# A Minibinder for RNA Polymerase Sigma-70

The target is RNA polymerase subunit sigma-70 from Bacteroidota, of the family that directs bacterial transcription to promoters. Its site is mostly helical, with nonpolar side chains bordered by polar groups and loops.

Target sequence: MLLTEPEIIKKAAAGDRSAFRMLVETHQRFVYTVAFRVLNNTNDAEDATQETFIRLWKNLPRYKAEIKLSTWLYRIVTNICLDLLKSAHYKRNRMTLDIVKQTNEIHARSADGIMQLHDLTKAVEEAAAQLPHVQKIIFVLRDLQGLSPEEVSSVLETSEKKIKSNLYHARIAIGKYLKQHYQVQNLTEL

Starting binder, 63 residues: MKFDVDEIFKKFIEDFEKNKMDPDEAFEKIEKILKELRKILDPEDYQKLAAKFSIVGLLKLSK

Computed backbone of the complex, before any changes:
């Protein structure tokens, strides 16, 4: 008989490691996706994913069922990513420009002006990497992960007004980047 | 049985290109569509489609 997710969470909160492993297997893909979209680095995203589940394990006994587990996971991974971006800011300022430049040149030279959705998604992710950290996280959660303003407000513990303002600026900046570096002739080609 | 995410997206693009919208109208319409699709799609399909719709809105801003 299959356990429901609430039942799995209760067993994991009580120390059941097999139940916790099931939670990791179910959720690790989306946690990694969020981390990678924010950090733009495979190793950092893997480390953030592992740290997210370590923190989940430690805090799971305090889990309240009225809050979705995914909301908790979004909170944990975004906080870890923010901390890494602050620390990595010193290191990336010394090393980042060459990597970003190489990526932009590859996409800017997509041959006949016909872009695949995969290439365009990567171009959007490149553009988002240029954003202030909070704007990037809001954009990732709202536009790439599809969370509602209310959900992002709960995840980041900030007002919907601040989310709307940051998202507006992020979208403008990303649109400007796409205009400067890419040309899409027909939306139906996506 | 299964919703065809690609067909839903394609139909949206056709309707979207027929209408002349400014970027703010585009994102407002996208948000309304996603609210309804979220009720009927599983989370993984919803996230993929939400990203696709957002990219379309961003391309509208780029023009």
């Amino acid at each position: 008989m299959l356990l429901t997710e609430p039942e799995i969470i209760k067993k994991a909160a009580a120390g059941d490691r097999s139940a916790f492993r099931m939670l990791v297997e179910t959720h690790q893909r989306f946690v990694y996706t969020v981390a990678f979209r924010v950090l733009n680095n495979t190793n950092d995203a893997e480390d953030a994913t592992q740290e997210t589940f370590i923190r989940l394990w430690k805090n799971l006994p305090r889990y309240k069922a009225e809050i979705k587990l995914s909301t908790w996971l979004y909170r944990i991974v975004t906080n870890i990513c923010l901390d890494l971006l602050k620390s990595a800011h010193y290191k990336r300022n010394r090393m980042t420009l060459d990597i970003v430049k190489q990526t932009n040149e590859i996409h800017a030279r997509s041959a006949d002006g016909i872009m695949q959705l995969h290439d365009l998604t990567k171009a959007v992710e490149e553009a988002a990497a240029q954003l202030p950290h909070v704007q990037k996280i809001i954009f990732v959660l709202r536009d790439l992960q599809g969370l509602s303003p209310e959900e992002v407000s709960s995840v980041l513990e900030t007002s919907e007004k601040k989310i709307k303002s940051n998202l507006y600026h992020a979208r403008i900046a990303i649109g400007k980047y796409l205009k400067q570096h890419y040309q899409v002739q027909n939306l139906t080609e996506l | 049985m299964k919703f065809d995410v690609d067909e839903i997206f394609k139909k949206f693009i056709e309707d979207f290109e027929k209408n002349k919208m400014d970027p703010d109208e585009a994102f407002e319409k996208i948000e309304k569509i996603l609210k309804e699709l979220r009720k009927i799609l599983d989370p993984e399909d919803y996230q993929k489609l939400a990203a696709k719709f957002s990219i379309v809105g961003l391309l509208k801003l780029s023009k």

The binder's third helix supplies most of the initial contacts. All structures and binding changes here are a computational model's predictions, not observations. Each mutant is made from the best design so far and compared with it.

## 1. Positions 51 and 54

The substitutions are A to S at position 51 and S to A at position 54. Binder A51 rests on target L144, while S54 hydrogen-bonds to the backbone of target D143. The mutant is superior by the score, and both substitutions are kept. Both residues retain their neighbors, though the hydrogen bond disappears. Binder I55 and L61 gain contacts with target L117 and I172, so better seating may compensate.

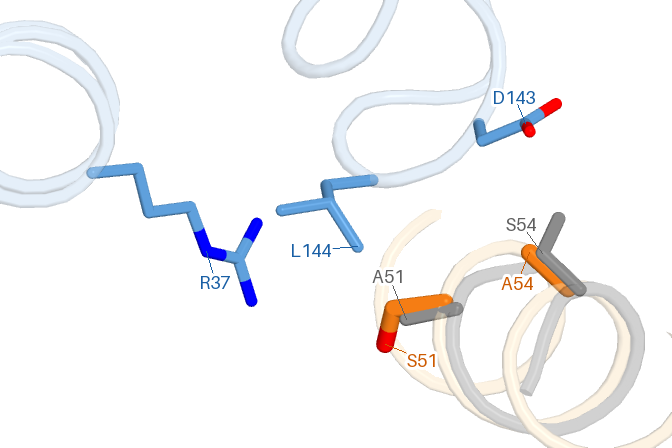
A to S at 51 and S to A at 54 near target R37, D143 and L144, with old side chains gray, new ones orange and target residues blue. These views use one predicted model apiece and draw its polar contacts as dashes; a bond that most other predictions lack is treated as absent in the text.

## 2. Positions 58 and 59

L changes to E at position 58 and L to F at position 59. Binder L58 nestles among target V124, F139, R171 and I174, and L59 meets target L120, V184 and L187. By the score, the result is far inferior. The model finds no reliable placement. Burying a carboxylate is probably costly, and the ring may crowd its neighbors.

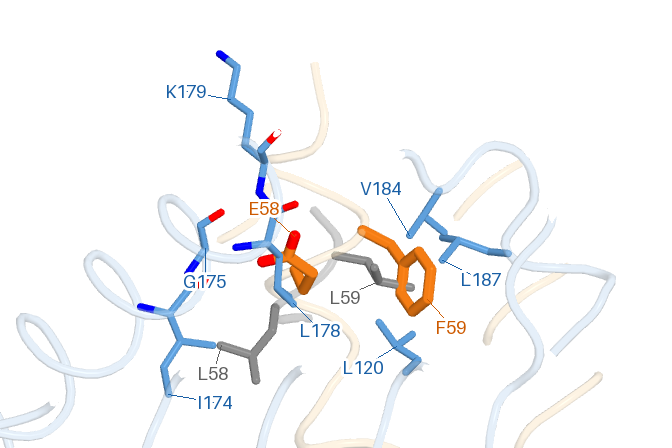
L to E at 58 and L to F at 59, overlaid on the earlier pose, near target L120, I174 and L187.

## 3. Positions 47 and 63

Next come Q to R at position 47 and K to Q at position 63. Binder Q47 lies against target Q145, and K63 hydrogen-bonds to the backbone of target V184. This pair proves superior by the score and is carried forward. R47 packs against target F30 and hydrogen-bonds to Y74, whereas Q63 only grazes target Q185. Arginine's reach toward the aromatic residues is the likelier benefit.

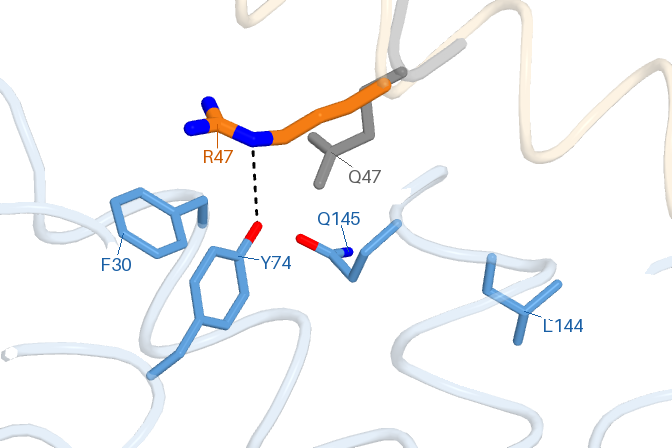
Q to R at 47 near target F30, Y74 and Q145.

## 4. Positions 17 and 47

This mutant has E to D at position 17 and R to Q at position 47. Binder E17 packs against target L187 and hydrogen-bonds to its backbone; R47 engages target F30 and Y74. The score marks it inferior. The shorter D17 loses its hydrogen bond, and Q47 turns to target L144 and Q145. This again suggests arginine's value, although either substitution could contribute.

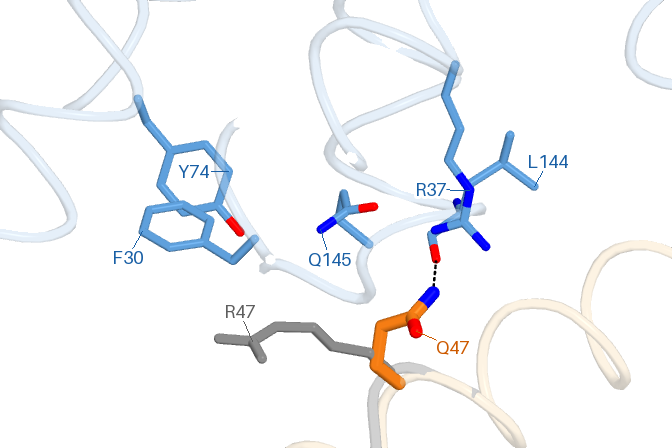
R to Q at 47 near target F30, Y74, L144 and Q145.

## 5. Positions 27 and 54

F becomes W at position 27, and A becomes F at position 54. Binder F27 leans on target R171, and A54 on target D143. The mutant is far inferior by the score, with no dependable pose. Both side chains grow, and one or both may exceed the available space.

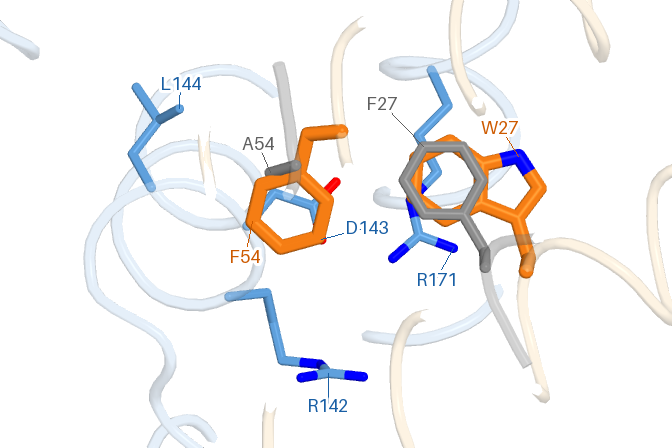
A to F at 54 and F to W at 27 near target D143 and R171.

## 6. Positions 50 and 59

The substitutions are A to H at position 50 and L to S at position 59. Binder A50 skims target D143, Q145 and G146; L59 contacts target L120, Q185 and L187. An inferior score follows. H50 adds a hydrogen bond to the backbone of target D143, but S59 retains only target L120. Lost nonpolar packing plausibly outweighs the new bond.

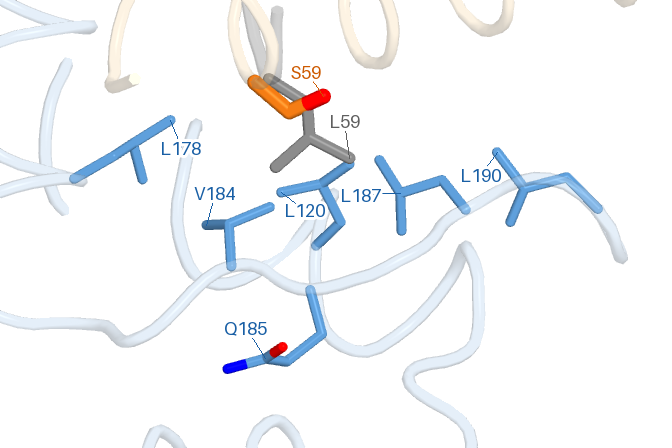
L to S at 59 near target L120, Q185 and L187.

## 7. Positions 51 and 55

Here S changes to W at position 51 and I to F at position 55. Binder S51 touches target L144, and I55 fits against target L120, T121 and V124. By the score, this mutant is greatly inferior. Its placement is uncertain, perhaps because two rings on successive turns hold the helix away from the target.

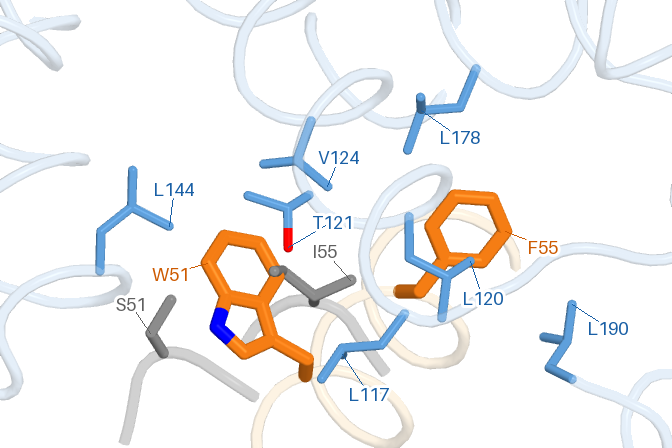
I to F at 55 and S to W at 51 near target L120, T121, V124 and L144.

## 8. Positions 51 and 62

S becomes I at position 51, and S becomes A at position 62. Binder S51 adjoins target L144, while S62 meets target G175, L178 and K179. The combination is far inferior by the score. I51 still touches target L144, but A62 loses target L178. Binder R47 also leaves target F30, and binder E44 loses a salt bridge to target R29. The branched isoleucine may displace that end of the helix.

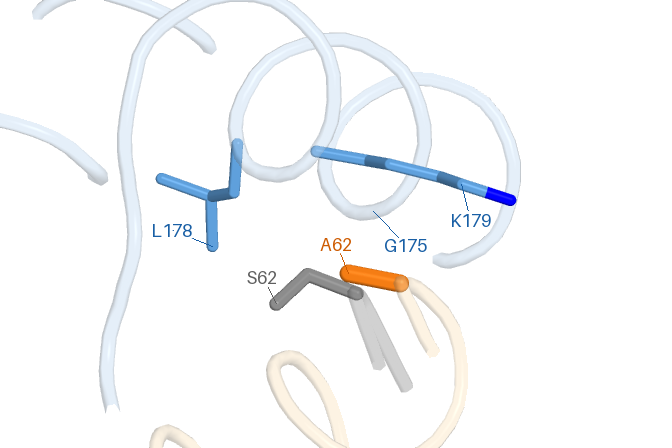
S to A at 62 near target G175, L178 and K179.

## 9. Positions 38 and 51

This mutant carries R to K at position 38 and S to A at position 51. Binder R38 pairs with target E151, near the like-charged K68, and S51 contacts target L144. It is inferior by the score. The salt bridge and L144 contact survive, but binder R47 loses its bond to target Y74, and binder I55 loses target V124. These conservative substitutions may subtly alter the seating.

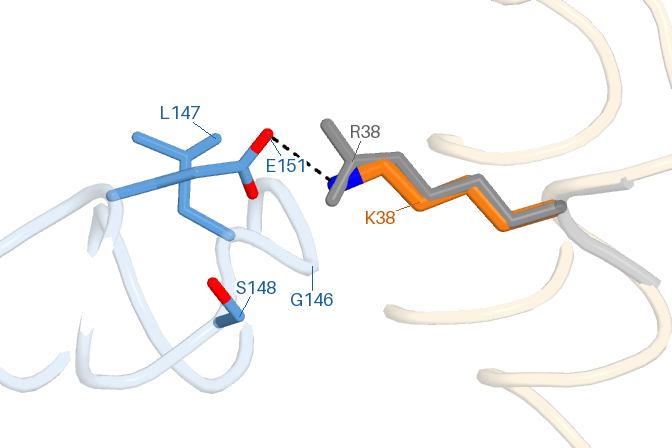
R to K at 38 near target G146, S148 and E151.

## 10. Positions 31 and 50

E changes to F at position 31 and A to E at position 50. Binder E31 brushes target R142, and A50 lightly touches target D143, Q145 and G146. The score shows a far inferior design, and no trustworthy pose emerges. Repulsion between the new glutamate and target D143 is one possible cause.

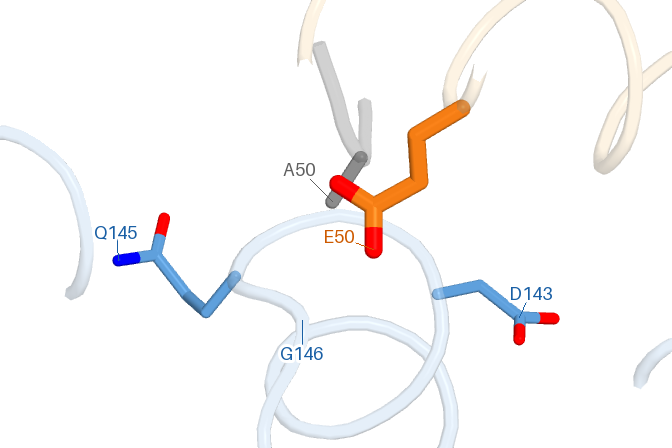
A to E at 50 near target D143, Q145 and G146.

## 11. Positions 50 and 63

The substitutions are A to G at position 50 and Q to R at position 63. Binder A50 sits lightly beside target D143, Q145 and G146, and Q63 beside target Q185. This mutant is far inferior by the score. G50 just reaches target D143, and R63 grazes target K179. Glycine may destabilize the helix, and arginine brings like charges together.

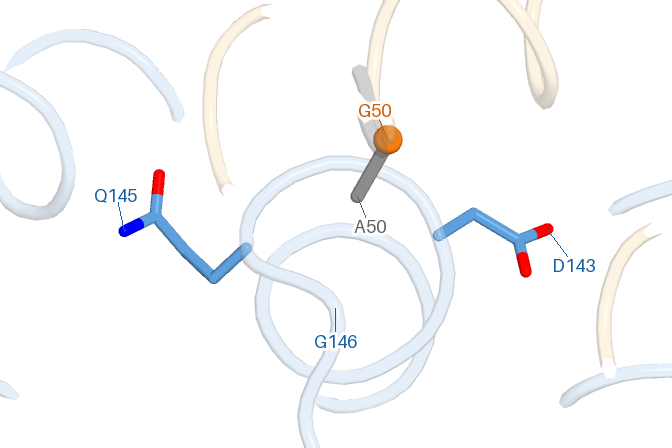
A to G at 50 near target D143, Q145 and G146.

## 12. Positions 27 and 61

F becomes I at position 27, and L becomes P at position 61. Both original residues contact target R171, and binder L61 also meets target I172. By the score, the mutant is much inferior. It cannot be placed reliably. Proline lacks a backbone hydrogen-bond donor and probably distorts the third helix, though losing the ring may also matter.

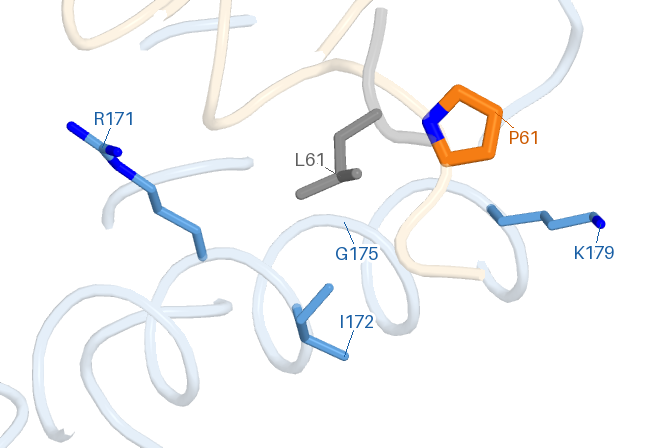
L to P at 61, overlaid on the earlier pose, near target R171 and I172.

## 13. Positions 27 and 46

F to W at position 27 accompanies Y to E at position 46. Binder F27 packs against target R171; Y46 covers target G146 and hydrogen-bonds to its backbone. The result is far inferior by the score, without a credible pose. Both W27 mutants behave this way, making tryptophan suspect, but glutamate also cannot reproduce tyrosine's flat packing surface.

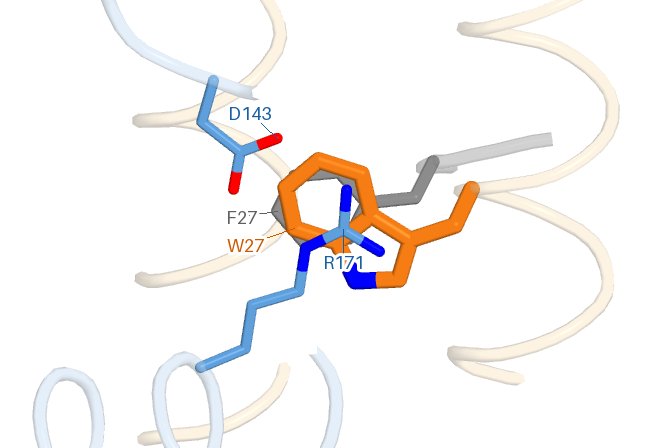
F to W at 27 near target D143 and R171.

## 14. Positions 31 and 58

This mutant combines E to F at position 31 with L to A at position 58. Binder E31 grazes target R142, while L58 fills the space among target V124, F139, R171 and I174. It scores as inferior. The binder shifts: F31 lies against target R142 and D143, and A58 keeps only target I174. An underfilled pocket is the likely cost. Since F31 permits a pose here, E50 looks more responsible for the outcome of mutant 10.

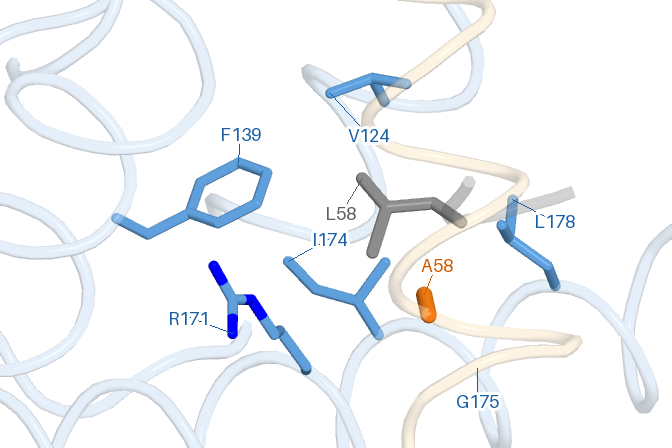
L to A at 58 near target V124, F139, R171 and I174.

## 15. Positions 13 and 44

I changes to V at position 13 and E to D at position 44. Binder I13 skims target L187, T188 and L190, and E44 forms a salt bridge with target R29. The mutant is about equivalent by the score and is not adopted. Neither shortened residue keeps a steady contact, suggesting that these peripheral interactions contribute little.

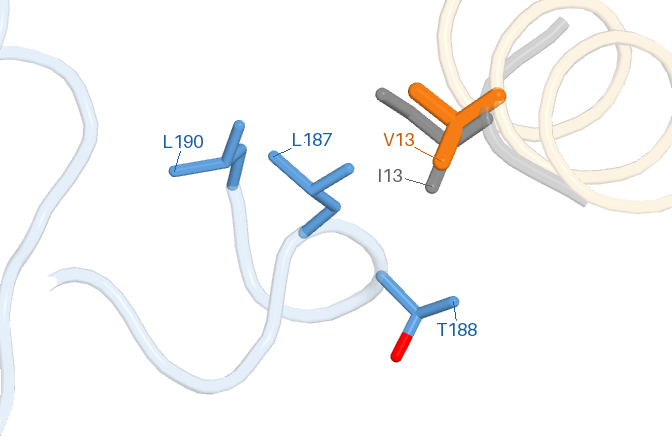
I to V at 13 near target L187, T188 and L190.

## 16. Positions 16 and 26

The substitutions are F to V at position 16 and A to V at position 26. Binder F16 rests on target L187, and A26 has no persistent target contact. By the score this mutant is superior, and both are kept. V16 only brushes target L187, and V26 remains off the interface, but binder K60 and Q63 now pack against target L187 and V184. Repacking within the binder may be responsible; the contacts do not settle it.

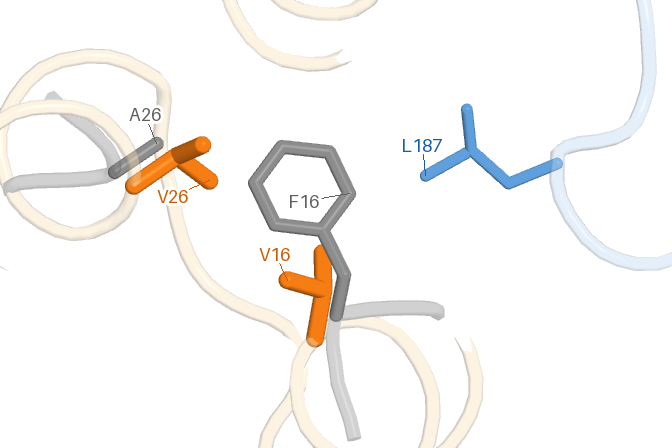
F to V at 16 and A to V at 26, with target L187.

## What the target wants

The best design combines the substitutions of mutants 1, 3 and 16. It is far superior to the start by the score, and its interface is predicted with confidence.

Final binder: MKFDVDEIFKKFIEDVEKNKMDPDEVFEKIEKILKELRKILDPEDYRKLASKFAIVGLLKLSQ

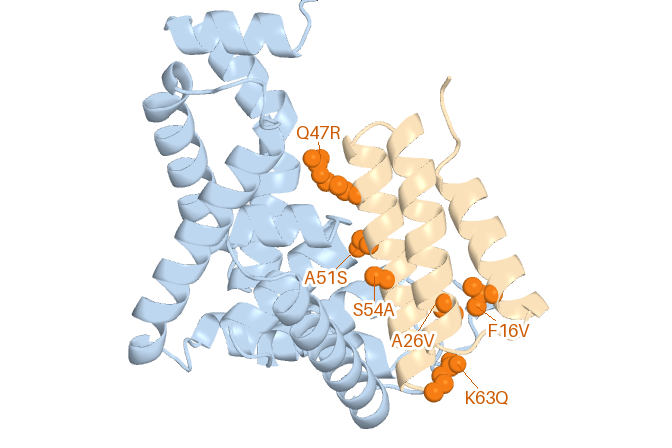
The final complex, with the target pale blue, the binder pale orange and side chains differing from the start as orange spheres.

The predictions favor an intact third helix with aliphatic I55, L58 and L59 against the target surface formed by L120, V124, F139, I174 and L187. Small binder residues suit the neighboring positions: A50, A54, S62 and S51, which hydrogen-bonds to target R37 in the final model. Around this core, the favored design places R47 against target F30 and Y74, Y46 over target G146, R38 beside target E151, and F27 and L61 against target R171. Valines at binder positions 16 and 26 and glutamine at 63 complete it.

Because substitutions come in pairs, individual effects remain inferences. The predictions nonetheless argue against larger rings at binder positions 27, 51, 54 and 55, negative charge at 50 or 58, shrinking the leucines at 58 and 59, and glycine or proline in the third helix.